User: The target is Orf26 from the Pseudomonas prophage PssSM-03, possibly just one domain of it, and the binder is an antibody Fv.

Target: MKIRALWGFKGVQAELKNATGQARAGEEFDVSDEYGHTLVGKGLAAEVDGKTAPKTTKQAKPEENK

Starting antibody: VH: QVQLVQSGAEVKKPGSSVKVSCKASGGTLNNFPLSWVRQAPGQGLEWMGWIISKAGYANYAQKFQGRVIITADESSNTAYMELNSLKSEDTAVYYCAKIDVIEGEGPGSLPTLILDIWGQGTMVTVSS VL: DIVLTQTPLSLPVSLGDQASISCRSSQSLVDDDGNTHLHWYLQKPGQSPKLLIYKASNRASGVPDRFSGSGSGTDFTLKISRVEAEDLGVYFCSQSLQHSALTFGAGTKLELK

Co-folded model of the target and the binder:
């Protein structure tokens, strides 16, 4: 499942697959469904519906909170 | 240090819309979440929503869902709160506030969100 | 939404008095890691709110040590050991445990008798 971090947090390095195990706001990760639902349920991340890039620049249209 | 300067007071008729601006200086708006909070005359504080520009994500309090739009413009370093279908009970001072995100210490820890820097407020009066 | 109930709503004092303000939450504000997401703000007359105490007991930068916060779970207290004129205003507790539904108490007005 693809997720986008809302805040900075320490995650499971094996799931995030980065050098530090640290997530930063706006970063996207491909994680297990179980881990992804845990992060979304805690409010640390939002699920990304496919190929959504981070919104650019002028006026961001809000995405629905999940 | 970050400072938040808001647009001037507005007088609006019922059924109209208002768009309040909040310009950041001493920091980049894309680097911190921003909250909007209002206060009706003689009343308490009421959270309206926040935006995380870096994540392209905004969240709204249930009371304002469908009437409020919070946006940010990186090129002008300015955030906006638009409130539609105004009623007399929307008469209030509207604040923007920087969210300071204090990371938790352990893996999967929730951050602590606090409103550490507030704009000066924008009075919006809705009257016929 | 988490409801915060402040008592009293109005607290008349004389300068030099000790003041105590209560905030009660409809549910625990302690997360799974033991961190408390309860904060206090002071709004002086004609001013924007300012952060006073965060995470129940930590003073924000520049806040005098006559202010102290305590409590855990659902019951929280803000104390002022000796009230000064600059402390007058409205005190709000706030919770950020629910990142998508921040809430405030109704406020406690600290005012002269």
């Amino acid at each position: 499942m693809k997720i986008r971090a809302l805040w900075g947090f320490k995650g499971v390095q094996a799931e995030l697959k980065n050098a530090t195990g640290q997530a930063r706001a706006g970063e996207e990760f491909d994680v297990s469904d179980e881990y992804g639902h845990t992060l979304v349920g805690k409010g640390l991340a939002a699920e990304v519906d496919g190929k959504t890039a981070p919104k650019t620049t002028k006026q961001a249209k809000p995405e629905e909170n999940k | 240090q970050v400072q938040l300067v808001q647009s001037g007071a507005e007088v609006k008729k019922p059924g109209s819309s208002v768009k309040v601006s909040c310009k950041a200086s001493g920091g980049t708006l894309n680097n911190f979440p921003l909250s909007w909070v209002r206060q009706a005359p003689g009343q308490g504080l009421e959270w309206m929503g926040w935006i995380i520009s870096k994540a392209g994500y905004a969240n709204y309090a249930q009371k304002f869902q469908g009437r409020v739009i919070i946006t940010a413009d990186e090129s002008s370093n300015t955030a906006y709160m638009e409130l539609n279908s105004l009623k007399s009970e929307d008469t209030a001072v509207y604040y923007c506030a920087k969210i300071d995100v204090i990371e938790g210490e352990g893996p999967g820890s929730l951050p602590t969100l606090i409103l550490d820097i507030w704009g000066q407020g924008t009075m919006v009066t809705v009257s016929s | 939404d988490i409801v915060l109930t402040q008592t009293p709503l109005s607290l008349p004092v004389s300068l030099g008095d000790q003041a105590s303000i209560s905030c009660r939450s409809s549910q625990s504000l302690v997360d799974d890691d033991g961190n408390t997401h309860l904060h206090w703000y002071l709004q002086k007359p004609g001013q924007s709110p300012k952060l006073l105490i965060y995470k129940a007991s930590n003073r924000a930068s520049g806040v005098p040590d006559r202010f102290s916060g305590s409590g855990s779970g659902t019951d929280f207290t803000l104390k002022i050991s000796r009230v000064e004129a600059e402390d007058l205003g409205v005190y709000f507790c706030s919770q950020s445990l629910q990142h998508s539904a921040l809430t405030f108490g109704a406020g406690t007005k600290l005012e002269l008798k």

Where does the antibody sit?

Model: It covers the loop around the target's Trp7, which is surrounded by heavy-chain Pro33, Trp50, Ile52, Val101, Pro111 and Leu113. CDR-H2 also meets the target's Leu6 and C-terminal tail, while CDR-H3 reaches its Lys10 and Lys42. Numbering is sequential along each chain. All structures and binding outcomes here are computed, not measured.

User: What does heavy-chain Gly108Gln do?

Model: Predicted affinity is higher. Glycine offers only backbone hydrogen bonds, to the target's Lys10 and Lys42. In a shifted pose, glutamine keeps these, hydrogen-bonds to Tyr35 and packs against Tyr35 and Leu44, probably filling unused space. This variant becomes the parent sequence.

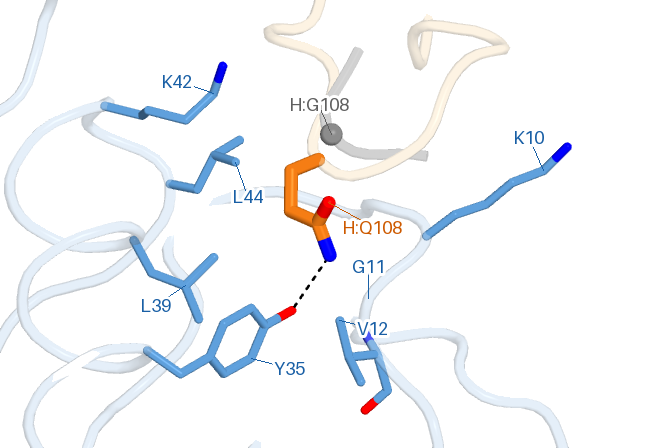
Heavy-chain Gly108Gln near the target's Lys10, Tyr35 and Lys42, with the old binder overlaid on the new pose (old side chain gray, new orange, target blue). Only one of the repeated predictions is pictured each time, with dashes for its possible hydrogen bonds; only those that persist from model to model count as bonds in the text.

User: And heavy-chain Ile52Leu?

Model: The variant is less likely to bind, by the model. Both isomers touch the target's Leu6 and Trp7, but the pose shifts. Isoleucine's branch near the backbone may fit better.

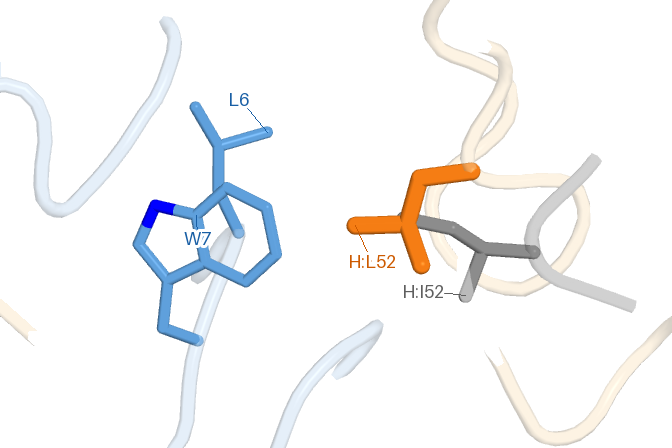
Heavy-chain Ile52Leu beside the target's Leu6 and Trp7.

User: What about heavy-chain Lys54Ala/Glu103Arg with light-chain Asp32Ile?

Model: Predicted affinity is much lower, and the model cannot place the antibody reliably. In the parent, heavy-chain Lys54 rests on the target's Ala25, heavy-chain Glu103 engages Gly8, Phe9 and Gln22, and light-chain Asp32 has no stable contact. Arginine could crowd that loop, but the effects cannot be separated.

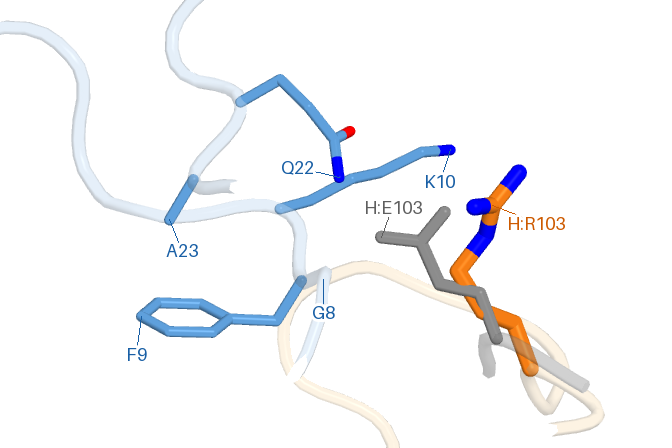
Heavy-chain Glu103Arg overlaid on the parent's pose, near the target's Gly8, Phe9 and Gln22.

User: Heavy-chain Pro111Gly with light-chain Gln98Asp?

Model: By the model, binding is far less likely, again with no dependable pose. The proline lies against the target's Trp7, whereas the glutamine makes no lasting contact. Glycine would remove packing and loosen CDR-H3, though either mutation could be responsible.

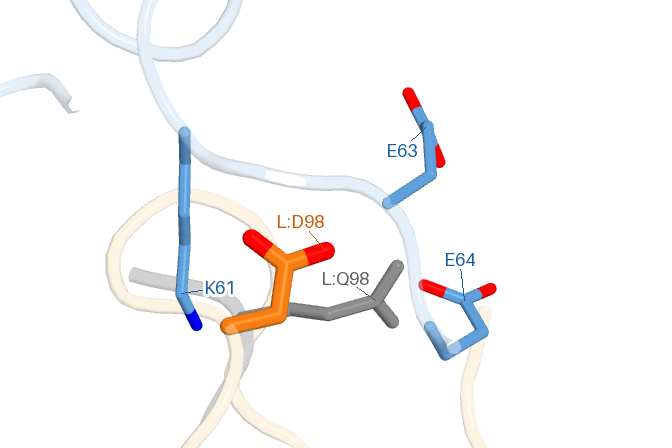
Light-chain Gln98Asp overlaid on the parent's pose, with the target's Lys61, Glu63 and Glu64.

User: How does heavy-chain Gly56Arg fare?

Model: It gives higher predicted affinity and is carried forward. Glycine has no consistent contact. With arginine, the pose shifts and the backbone hydrogen-bonds to that of the target's Glu63, which may outweigh the like charge of nearby Arg4.

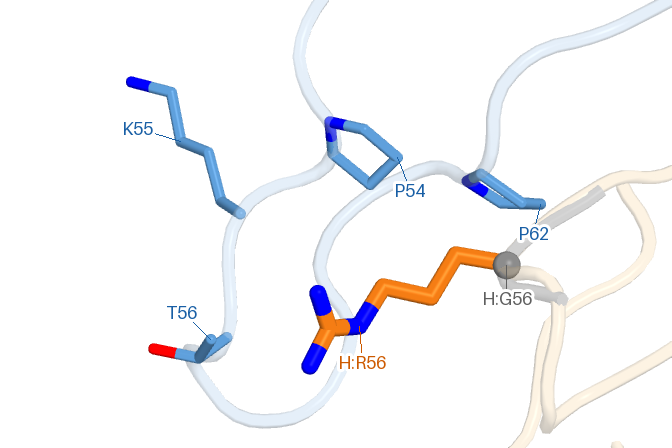
Heavy-chain Gly56Arg with the target's Pro54, Lys55, Thr56 and Pro62, the old binder overlaid on the new pose.

User: And heavy-chain Ile52Leu in this parent?

Model: Predicted affinity is lower here too. Leucine still meets the target's Leu6 and Trp7, while CDR-H3 gains some contacts and loses its packing on Gly8. The contacts give no clear explanation.

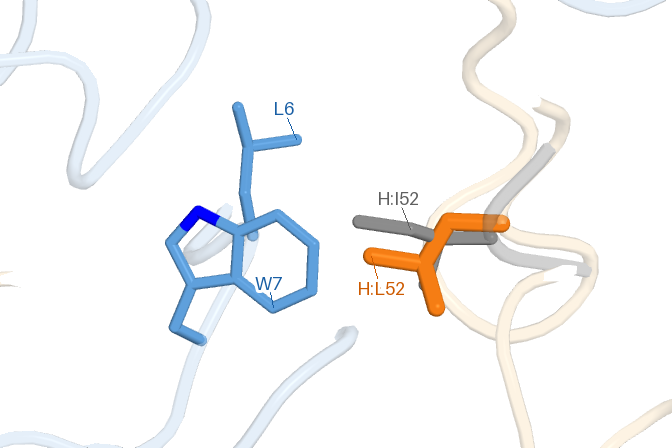
Heavy-chain Ile52Leu against the target's Leu6 and Trp7.

User: What happens with heavy-chain Gln108Thr?

Model: The model finds it less likely to bind. Threonine preserves the hydrogen bonds to the target's Lys10, Tyr35 and Lys42, but misses Leu44. Heavy-chain Leu110 also leaves that leucine, while heavy-chain Pro111 meets it. The shorter reach may matter in this parent.

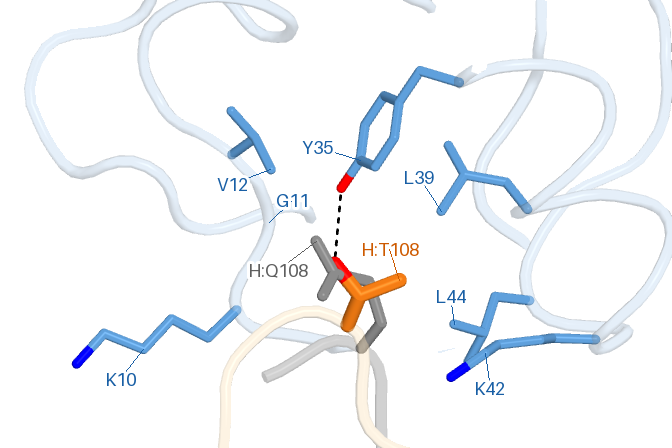
Heavy-chain Gln108Thr among the target's Lys10, Tyr35, Lys42 and Leu44.

User: Heavy-chain Glu103Gln with light-chain His99Leu?

Model: Predicted affinity is higher, making this the parent sequence. The glutamate by now touches only the target's Gly8; neutral glutamine adds packing on Phe9 and a hydrogen bond to Gln22. The histidine merely grazes Trp7, whereas leucine sets a hydrophobic surface against it. Either or both could help.

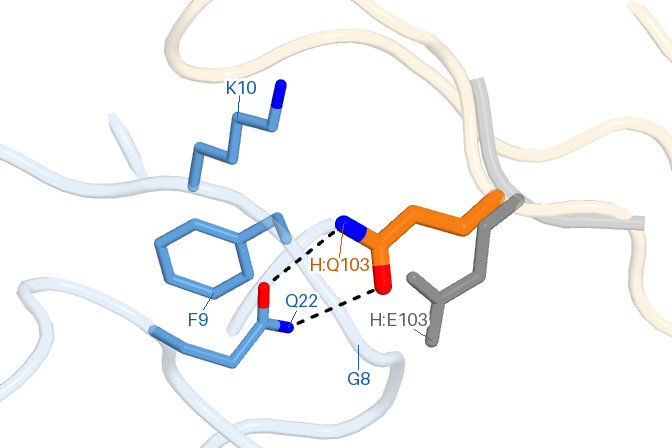
Heavy-chain Glu103Gln beside the target's Gly8, Phe9 and Gln22.

User: What about heavy-chain Pro107Val?

Model: Predicted affinity is about the same, so the parent stays. Proline brushes the target's Lys10, and valine packs on Gly11. Heavy-chain Gln108 loses its backbone hydrogen bond to the target's Lys42, perhaps cancelling the gain.

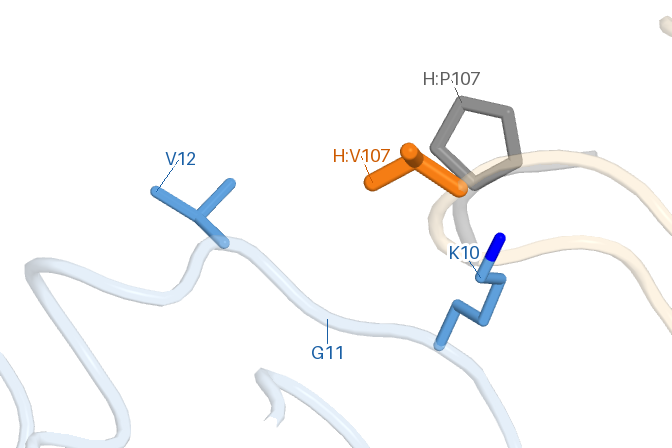
Heavy-chain Pro107Val near the target's Lys10, Gly11 and Val12.

User: And heavy-chain Val101Ile?

Model: This variant is much less likely to bind, by the model. Both residues contact the target's Trp7, but the extra methyl group may crowd the site. Heavy-chain Gln103 loses its packing on the target's Gly8 and Phe9, and heavy-chain Arg56 loses the salt bridge it makes to the target's Glu28 in the parent.

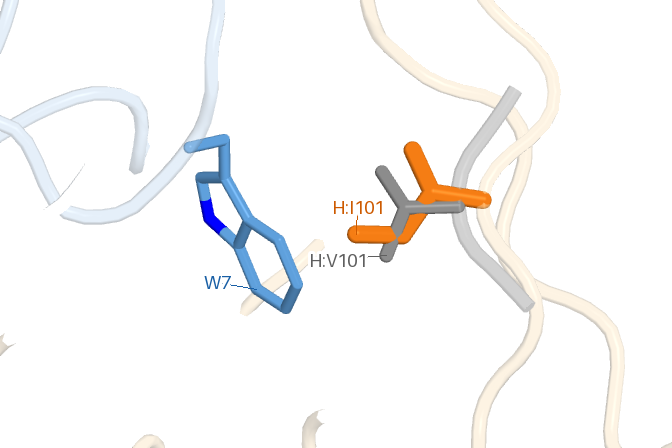
Heavy-chain Val101Ile beside the target's Trp7.

User: How about heavy-chain Gln108Phe?

Model: Predicted affinity is lower. The ring packs against the target's Tyr35, Leu39 and Lys42, as glutamine does in this parent, but the hydrogen bonds to Lys10 and Lys42 disappear. Packing alone seems insufficient here.

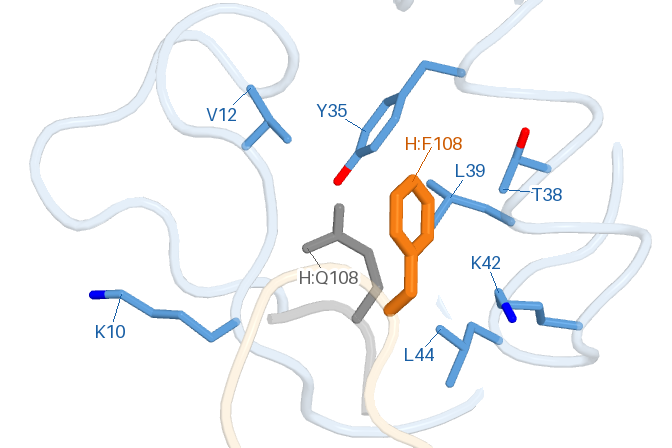
Heavy-chain Gln108Phe among the target's Lys10, Tyr35, Leu39 and Lys42.

User: Heavy-chain Ile52Leu/Pro107Arg?

Model: Binding is less likely, according to the model. Leucine keeps the target's Leu6 but loses Trp7, while arginine contacts Gly11 where proline skims Lys10. The result matches leucine's effect alone, leaving arginine's role unclear.

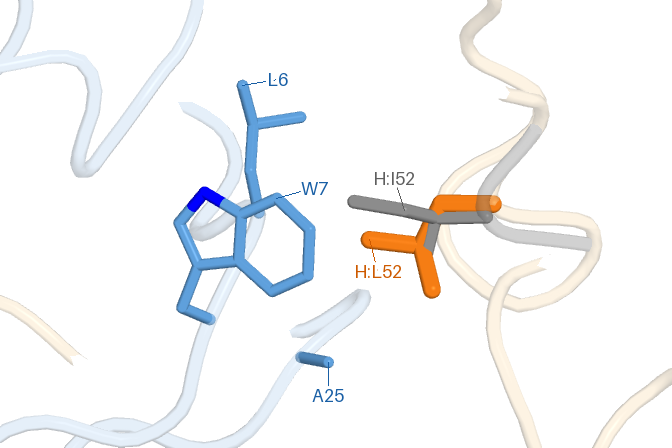
Heavy-chain Ile52Leu with the target's Leu6, Trp7 and Ala25.

User: What does heavy-chain Arg56Lys/Gln108Leu/Pro111Val do?

Model: It has much lower predicted affinity, and the pose moves. Lysine lacks arginine's bonds to the target's Glu28 and Glu63. Leucine hardly reaches Lys10, giving up glutamine's hydrogen bonds and helix packing, while valine retains proline's contact with Trp7. Both CDR-H2 and CDR-H3 seem to loosen, with no single mutation identifiable as the cause.

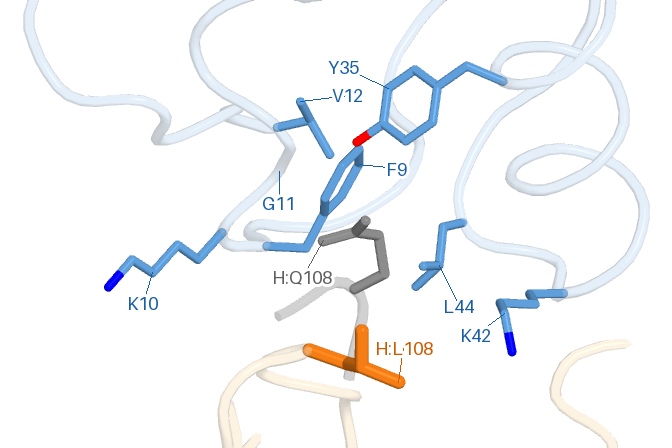
Heavy-chain Gln108Leu near the target's Lys10, Tyr35 and Lys42.

User: And heavy-chain Gln103Asp?

Model: Predicted affinity is lower. Aspartate, shorter and charged, only brushes the target's Gly8 and loses Phe9 and Gln22. Backbone bonds from CDR-H3 to Lys10 and the salt bridge to Glu28 also go, suggesting that glutamine helps seat the antibody.

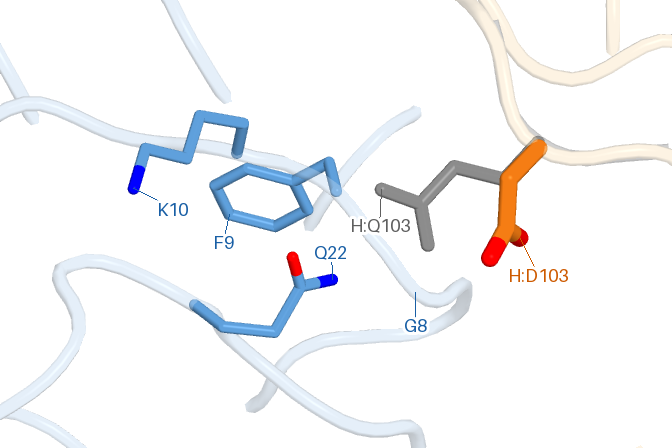
Heavy-chain Gln103Asp beside the target's Gly8, Phe9 and Gln22.

User: What about heavy-chain Tyr57Lys/Pro107Val/Gln108Thr?

Model: The model rates it more likely to bind, and it becomes the parent sequence. Lysine keeps tyrosine's packing on the target's Leu6, Glu63 and Asn65, loses Ala46, and hydrogen-bonds to the backbone of Glu64 instead of Asn65. Its charge may suit this acidic stretch. Valine spreads across Lys10, Gly11 and Val12, while threonine keeps the backbone bonds and hydrogen-bonds to Tyr35. Neither valine nor threonine helps alone in earlier variants, so the gain could come from lysine or from the combination.

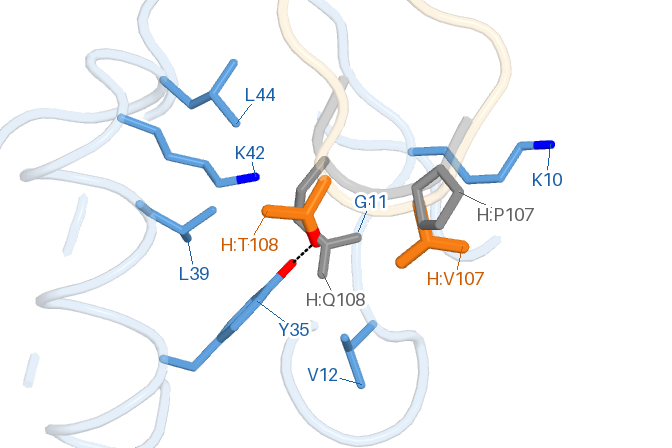
Heavy-chain Pro107Val/Gln108Thr among the target's Lys10, Gly11, Val12 and Tyr35.

User: And heavy-chain Ala55Ser?

Model: Predicted affinity is far lower. Serine still touches the target's Leu6, but trades alanine's backbone bond to Arg4 for hydrogen bonds to the backbone of Ala5 and Gly26. Neighboring binder residues lose contacts with the target's Pro62, Glu64 and Asn65, so the hydroxyl may pull CDR-H2 out of position.

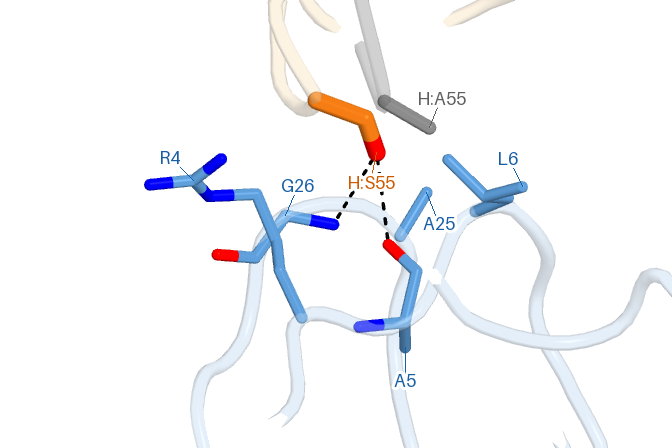
Heavy-chain Ala55Ser near the target's Arg4, Ala5, Leu6 and Gly26.

User: Which design is best overall?

Model: It carries heavy-chain Gly56Arg/Tyr57Lys/Glu103Gln/Pro107Val/Gly108Thr and light-chain His99Leu. Its predicted affinity is much higher than the starting antibody's, with a confidently modelled interface.

Final antibody: VH: QVQLVQSGAEVKKPGSSVKVSCKASGGTLNNFPLSWVRQAPGQGLEWMGWIISKARKANYAQKFQGRVIITADESSNTAYMELNSLKSEDTAVYYCAKIDVIQGEGVTSLPTLILDIWGQGTMVTVSS VL: DIVLTQTPLSLPVSLGDQASISCRSSQSLVDDDGNTHLHWYLQKPGQSPKLLIYKASNRASGVPDRFSGSGSGTDFTLKISRVEAEDLGVYFCSQSLQLSALTFGAGTKLELK

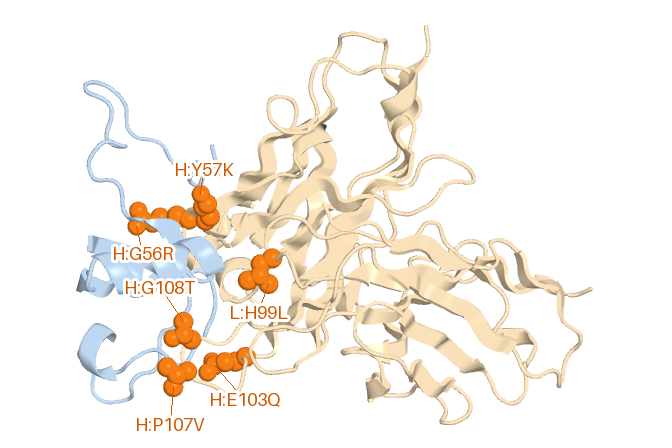
The final complex, with the target pale blue, the binder pale orange and side chains that differ from the start as orange spheres.

User: What does this target want from a binder?

Model: The predictions favor a snug hydrophobic enclosure for the target's Trp7, including heavy-chain Ile52, Val101 and Pro111, probably helped by light-chain Leu99. Even leucine at heavy-chain 52 or isoleucine at 101 lowers predicted affinity.

Along the target's Gly8 to Val12 loop, they favor glutamine over aspartate at heavy-chain 103. Heavy-chain 108 appears to need a polar side chain, with its backbone bonded to the target's Lys10 and Lys42: glutamine, or threonine when accompanied by heavy-chain Lys57 and Val107. Phenylalanine, and possibly leucine, are best avoided there.

In CDR-H2, they favor alanine over serine at heavy-chain 55 beside the target's Leu6, followed by Arg56 and perhaps Lys57, positive residues near the target's Glu28 and acidic tail.